# Designing a minibinder against rubredoxin

The target is rubredoxin from Sutterella.

Target sequence: MNDNEVSDDVLPTSLSGSDVSDGLDRLMRARITPEMHMQCKVCWFVYDPEEGLPEFGIEPGTPFNDLPEDWTCPECGHPKASFIPAEGF

Starting binder: SLRALFDYAIKTYLILKKMGYSREKLQSILKEMFMFIFKEYGMSLEEFRDNLIYVLNNPDFDDPMAKLKVRNLIRQVDKEIKKRERKKLKLLNN

Backbone model:
């Protein structure tokens, strides 16, 4: 019944401050898959990992989580924190 | 007509903007209204795209950020149309 590996990665029972931060990072990353389209909630620009942004030096196949932490939306300049998973049609 | 619904959506957005709704809330409301119209009125993706282009051509819809949002939504509709066409062609070739 319980074959879920996520619980082993998320919350160790004996934690320091850095261990808690690492666990939260893993939980947040587990939400965002390598193929996931990510939409800027400010201007609705969608980052498509399959396309990348070659004109900005980001090769096709680059997951959103692999984008530099200081990367910003090419349309409006907002940071990665402004992105949410894109909804479909 | 379905274009009248998009005109209504623009008017509603502009009224809420004048009332001082936050930028984040306005973003959510505009997208929700367009998606609601698309899904509830049996509109094709091509019709949806054409109505979004109609929104861009409305002189009262002149906020550059709002226009950027609609242009990005149009791009995503076009990508979905092309995705569905590729899938259809793949099935026919098998």
């Amino acid at each position: 019944m319980n074959d879920n590996e996520v619980s082993d990665d998320v919350l160790p029972t004996s934690l320091s401050g850095s261990d808690v931060s690492d666990g939260l990072d893993r939980l947040m990353r587990a939400r965002i898959t390598p193929e996931m389209h990510m939409q800027c909630k400010v201007c609705w620009f969608v980052y498509d990992p399959e396309e990348g942004l070659p004109e900005f030096g980001i090769e096709p196949g680059t997951p959103f989580n692999d984008l530099p932490e200081d990367w910003t939306c090419p349309e409006c300049g907002h940071p990665k924190a402004s992105f949410i998973p894109a909804e479909g049609f | 007509s379905l274009r009248a619904l998009f005109d209504y959506a623009i008017k509603t957005y502009l009224i809420l903007k004048k009332m001082g709704y936050s930028r984040e809330k306005l973003q959510s409301i505009l997208k929700e209204m367009f998606m609601f119209i698309f899904k509830e009125y049996g509109m094709s993706l091509e019709e949806f795209r054409d109505n979004l282009i109609y929104v861009l051509n409305n002189p009262d819809f002149d906020d550059p950020m709002a226009k950027l949002k609609v242009r990005n939504l149009i791009r995503q509709v076009d990508k979905e149309i092309k995705k569905r066409e590729r899938k259809k062609l793949k099935l026919l070739n098998n």

All structures here are computed, so every effect on binding is a prediction, not a measurement.

## K69M

The binder's Lys69, on helix 4, rests against target Cys43 and Trp44. What happens with methionine there?

The mutation is predicted to improve binding and enters the running best. Met69 touches the same two residues, so the contacts leave the gain unexplained, though its flexible thioether may fit them more snugly.

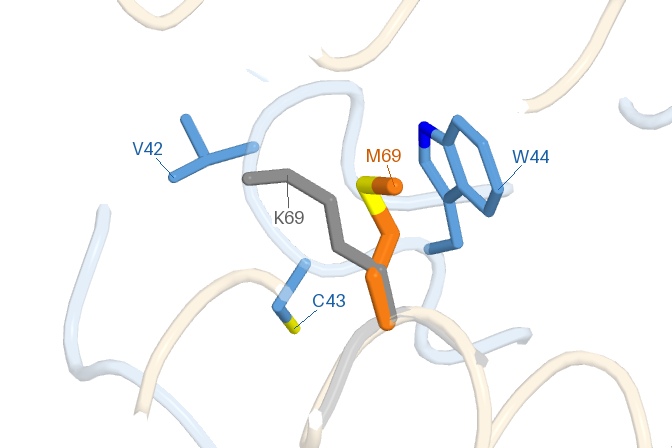
K69M beside target Val42, Cys43 and Trp44, with the old side chain gray, the new one orange and target residues blue. The close-ups each come from a single predicted structure, whose polar contacts are dashed; a bond that most other predictions lack is treated as absent in the text.

## V77I and E80K

On binder helix 4, Val77 and Glu80 both touch target Phe89. What comes of enlarging one and reversing the other's charge?

Together they are predicted to impair binding severely. No reliable complex emerges, so neither crowding nor charge can be singled out.

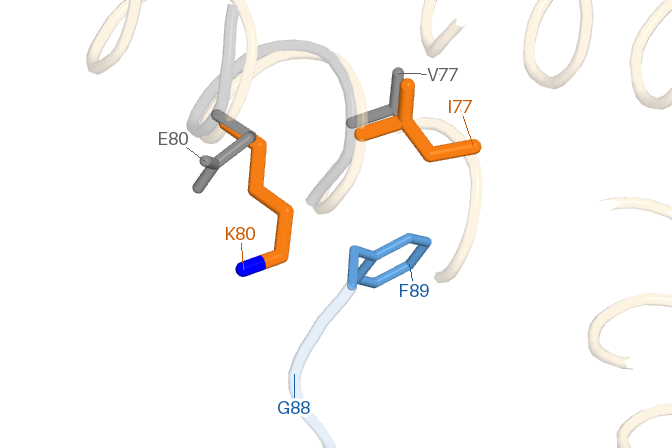
V77I and E80K near target Gly88 and Phe89.

## Q76Y

The binder's Gln76, also on helix 4, lies against target Val46 and Phe89. Does an aromatic ring make a difference?

Predicted binding is essentially unchanged, and the running best keeps glutamine. Tyr76 additionally reaches target Ala86, but losses elsewhere, including binder Lys79's salt bridge to target Asp48, may offset that.

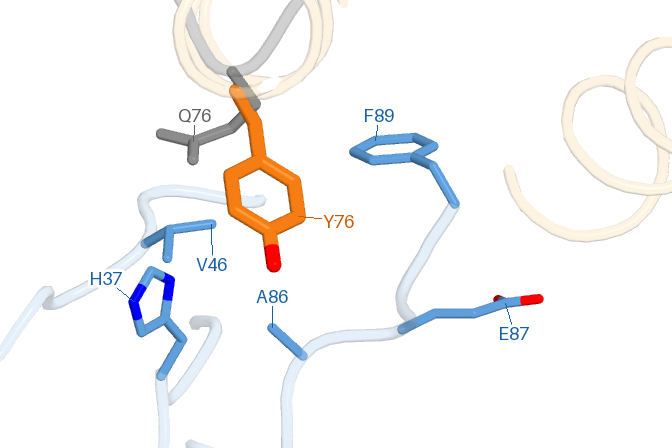
Q76Y among target Val46, Ala86 and Phe89.

## K31Y and Q76Y

Lys31, on binder helix 2, hydrogen-bonds to target Gln39 and touches Trp44. How does tyrosine there combine with Q76Y?

This pair is predicted to improve binding, and both mutations carry forward. Tyr31 keeps lysine's contacts and also leans on target Gln39, Tyr76 again reaches Ala86, and binder Met35 and Lys39 now engage target Glu87. Since Q76Y alone is neutral, the gain probably needs Tyr31, which offers both a flat surface and a hydrogen-bonding group.

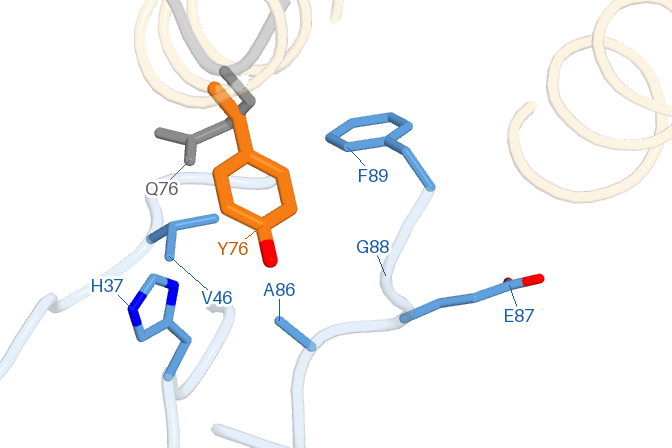
Q76Y with target Val46, Ala86, Glu87 and Phe89.

## E24V and L45A

Binder Glu24, on helix 2, forms a salt bridge with target Lys41, while Leu45, on helix 3, touches target Phe89. How do smaller side chains fare?

They are predicted to impair binding. Val24 makes no lasting contact, while Ala45 still meets Phe89. The lost charge pair, thinner packing or both may be responsible.

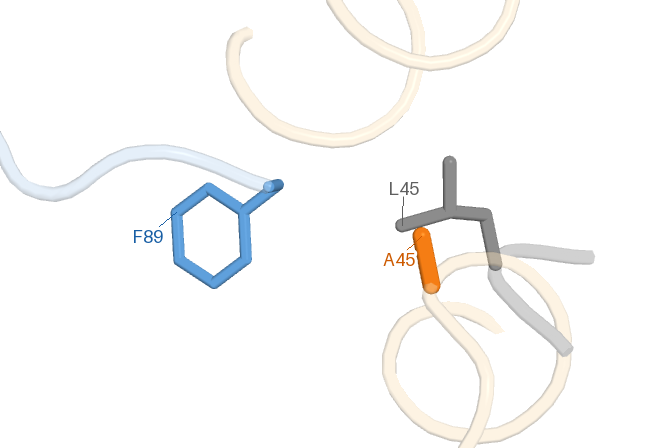
L45A beside target Phe89.

## N72L and Y76S

Asn72, on binder helix 4, hydrogen-bonds to the target's Cys43 backbone and touches Trp44 and Phe45. Tyr76 covers target Val46, Ala86 and Phe89. What if they become leucine and serine?

Predicted binding is greatly impaired, and the binder cannot be placed with confidence. Leucine's side chain cannot hydrogen-bond and serine covers little surface, so either could contribute.

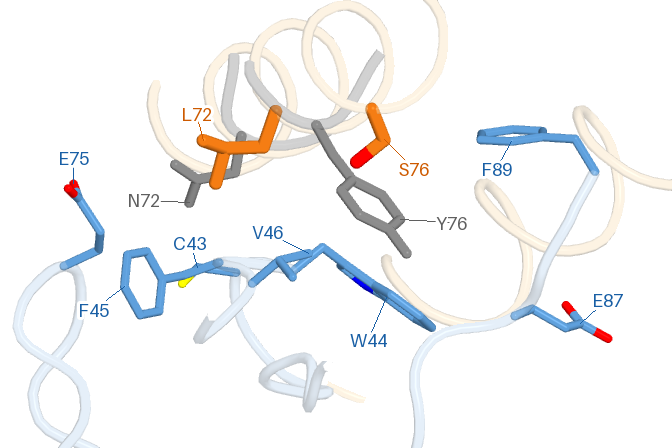
N72L and Y76S near target Cys43, Trp44, Phe45, Val46 and Phe89.

## M35F and Y76F

Met35, on binder helix 2, contacts target Glu87 and Phe89, sharing the latter with Tyr76. Does phenylalanine suit both positions?

The variant is predicted to impair binding sharply. Both rings keep their predecessors' partners, but the binder shifts on the target. A rigid ring at 35 or the missing hydroxyl at 76 might alter the fit.

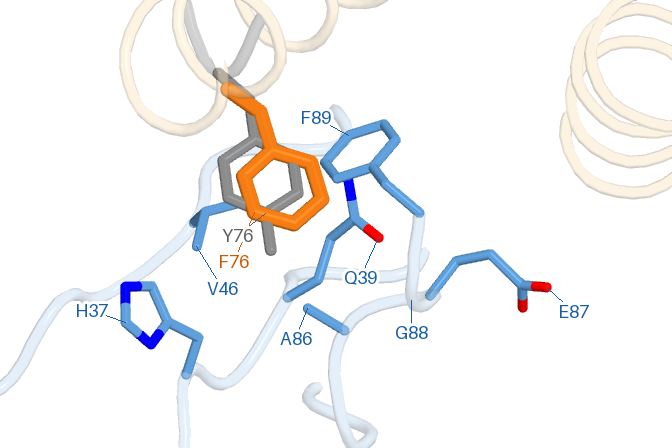
Y76F among target His37, Val46, Ala86 and Phe89.

## Y31F and E80R

Binder Tyr31 hydrogen-bonds to target Gln39 and lies against Trp44, while Glu80 touches target Phe89. What follows from removing the hydroxyl and reversing the charge?

A large impairment of binding is predicted. Phe31 keeps its packing and reaches target Glu87 but loses the hydrogen bond, and Arg80 still touches Phe89. The lost bond is a plausible cause, though the new charge could also matter.

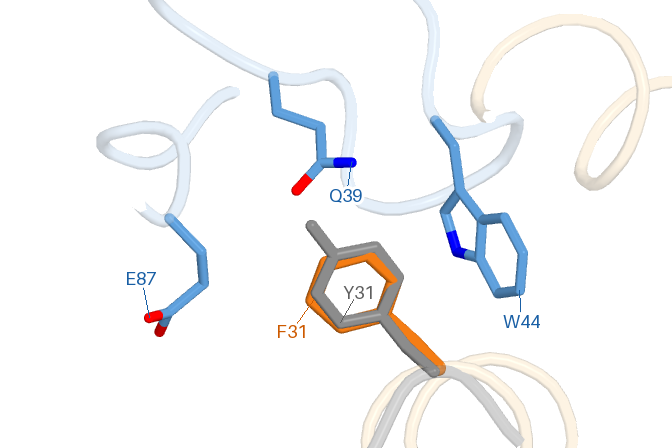
Y31F beside target Gln39, Trp44 and Glu87.

## K79F

Lys79, on binder helix 4, makes a salt bridge with target Glu51. How does phenylalanine compare?

This single mutation is predicted to impair binding greatly. Phe79 leaves Glu51 for target His37, suggesting that ring packing cannot replace a positive charge beside this acidic loop.

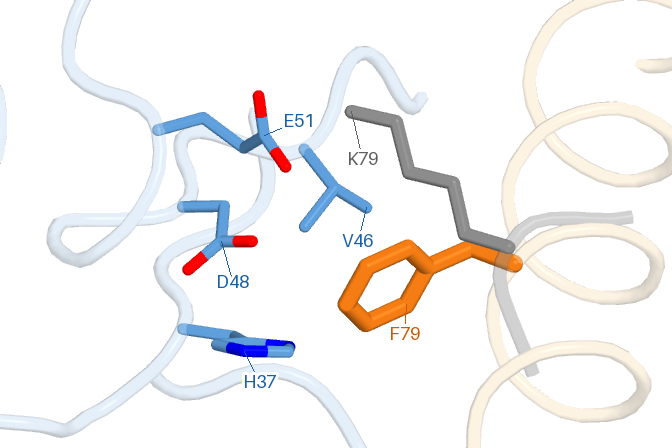
K79F near target His37, Asp48 and Glu51.

## Y76F and E80D

Binder Tyr76 and Glu80 both lie against target Phe89. What do two conservative trims do?

They are predicted to impair binding. Both positions keep their partners, and Phe76 adds target Glu87, so the contacts offer no clear explanation.

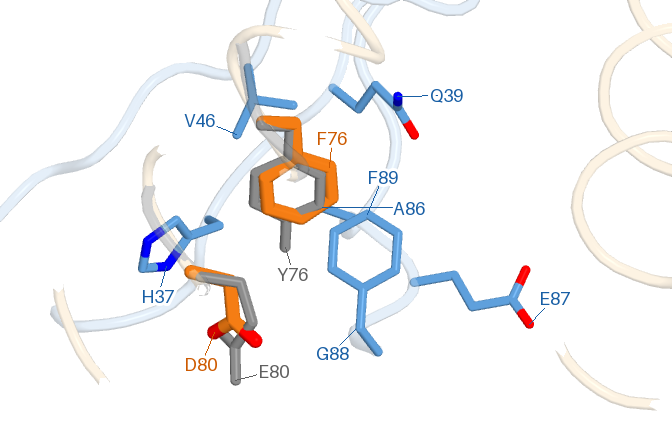
Y76F and E80D near target Val46, Ala86, Glu87 and Phe89.

## Q27K and L68W

Gln27, on binder helix 2, touches target Val42 and hydrogen-bonds to its backbone. Leu68, on helix 4, meets target Cys43 and Glu75. How do lysine and tryptophan perform?

Binding is predicted to be strongly impaired. Lys27 keeps the hydrogen bond but loses the packing, while Trp68 adds target Cys76 and a hydrogen bond to Glu75. Those additions may not repay the cost of the new charge or bulk.

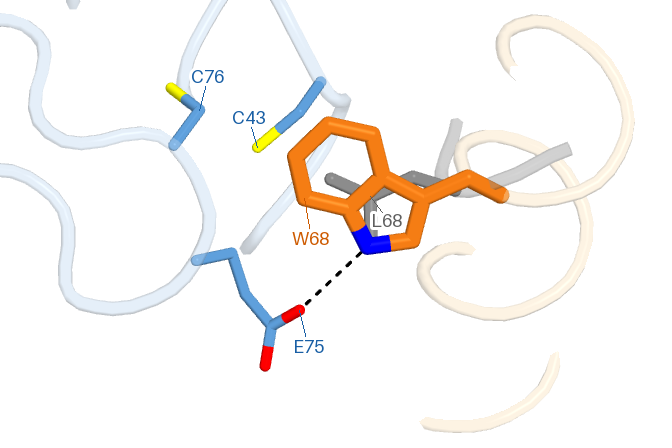
L68W beside target Cys43, Glu75 and Cys76.

## Y31F and M35K

Binder Tyr31 engages target Gln39 and Trp44, and Met35 touches target Glu87 and Phe89. What if phenylalanine and lysine replace them?

The combination is predicted to impair binding heavily. Phe31 loses Gln39 entirely. Lys35 forms a salt bridge with Glu87, but binder Lys39 loses its own, so the variant may merely trade charge pairs while giving up a hydrogen bond.

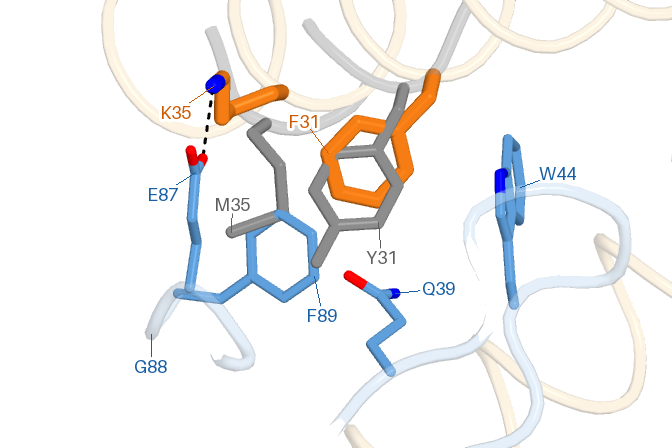
Y31F and M35K near target Gln39, Trp44, Glu87 and Phe89.

## M69R and R75A

On binder helix 4, Met69 touches target Cys43 and Trp44, and Arg75 pairs with target Glu75. What is the effect of adding one arginine and removing the other?

The exchange is predicted to improve binding and becomes the running best. Arg69 keeps methionine's contacts, reaches target Val42 and hydrogen-bonds to its backbone, while Ala75 has no stable partner. Binder Gln27 moves its hydrogen bond to the target's Lys41 backbone, and Tyr76 gains one to target His37. Arginine's long stem and polar tip probably suit this loop, although neither mutation is tested alone.

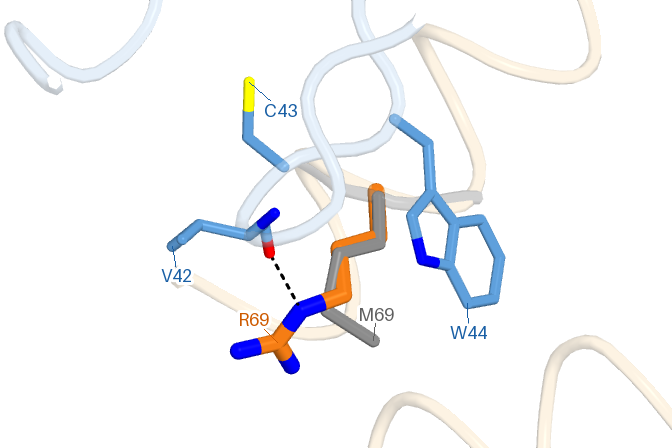
M69R beside target Val42, Cys43 and Trp44.

## K87E and K90L

Binder Lys87 and Lys90, late in helix 4, have no persistent target contacts. Does their charge matter?

Predicted binding stays about level, and neither mutation is kept. The replacements also lack target partners, which likely explains the indifference.

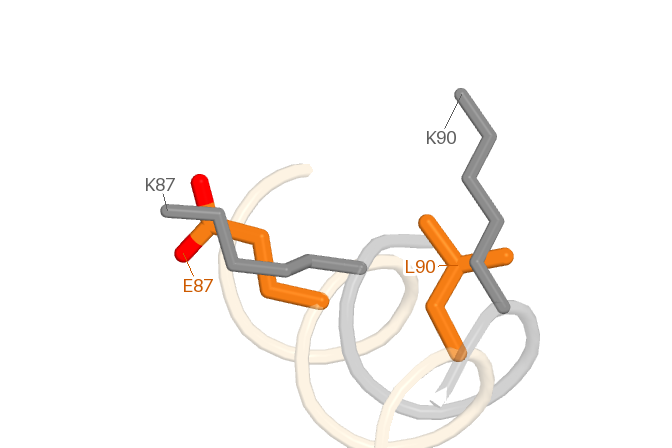
K87E and K90L, with no target residue near enough to show.

## E32S

Glu32, on binder helix 2, makes no lasting contact with the target. What does serine change?

Binding is predicted to remain much the same, so the running best stands. Ser32 likewise finds no partner, suggesting that this position lies outside the interface.

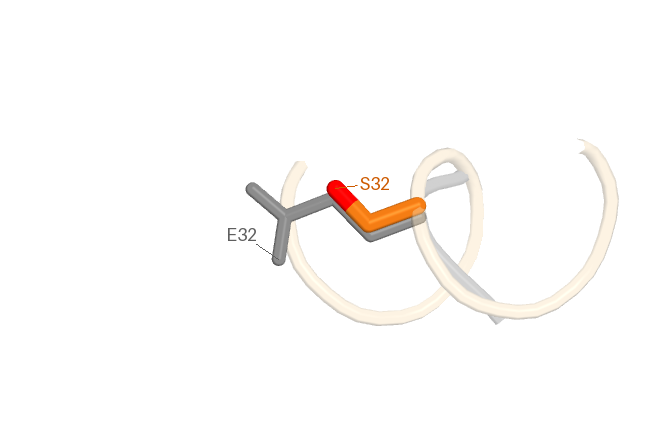
E32S, with no target residue close enough to show.

## Q27F and R69V

Binder Gln27 and Arg69 hydrogen-bond to the target backbone at Lys41 and Val42, respectively. How do nonpolar replacements fare?

They are predicted to impair binding markedly. Phe27 touches target Trp44, and Val69 retains Cys43 and Trp44, but both hydrogen bonds vanish, as does their packing against Val42. A looser hold on this loop is the likely cost.

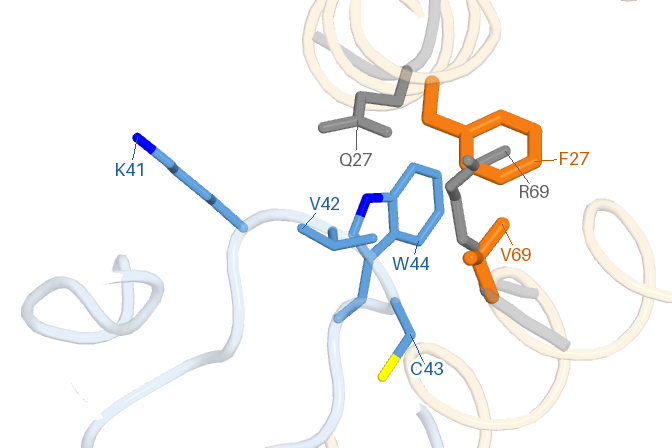
Q27F and R69V near target Lys41, Val42, Cys43 and Trp44.

## N72L

Binder Asn72 still hydrogen-bonds to the target's Cys43 backbone and touches Trp44 and Phe45. What does leucine do on its own?

It is predicted to impair binding severely, leaving no trustworthy arrangement of the complex. Because the two side chains are similar in size, the amide's hydrogen bond is probably what matters.

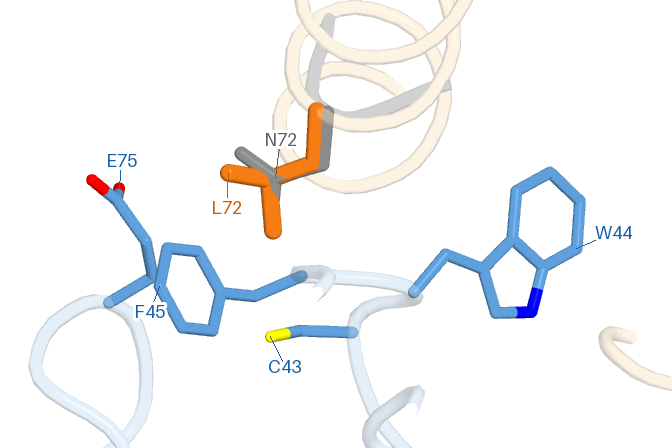
N72L, laid onto the running best's pose, near target Cys43, Trp44 and Phe45.

## The resulting design

The best design overall carries K31Y, K69R, R75A and Q76Y, and is predicted to bind far better than the starting binder.

Final sequence: SLRALFDYAIKTYLILKKMGYSREKLQSILYEMFMFIFKEYGMSLEEFRDNLIYVLNNPDFDDPMAKLRVRNLIAYVDKEIKKRERKKLKLLNN

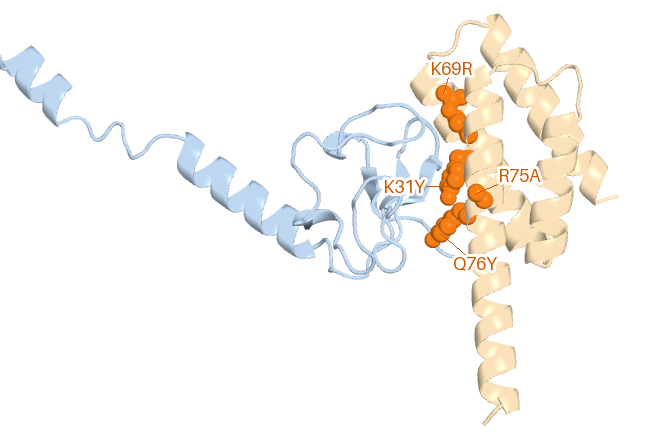
The final complex, with the target pale blue, the binder pale orange and side chains that differ from the start as orange spheres.

## What this target wants

The predictions favor a binder that surrounds the target's Trp44 and Phe89 with largely nonpolar side chains. Binder Leu30, Tyr31, Phe34 and Leu73 cover the first, while Met35, Phe38, Leu45, Phe48 and Val77 cover the second.

They also favor hydrogen-bond donors along the target backbone from Lys41 to Cys43, supplied by binder Gln27, Arg69 and Asn72, with the clearest evidence for Asn72. Tyrosines at binder positions 31 and 76 combine packing with hydrogen bonds to target Gln39 and His37. A positive charge is favored at binder position 79, facing target Glu51, while binder Lys39 and Lys83 pair with target Glu87 and Asp48.

The predictions argue against leucine at binder position 72 and phenylalanine at 79. With less certainty, because the mutations come in pairs, they disfavor removing either tyrosine's hydroxyl, replacing Gln27, Met35 or Glu80, and enlarging Leu68. Binder positions 32, 87 and 90 appear tolerant of change.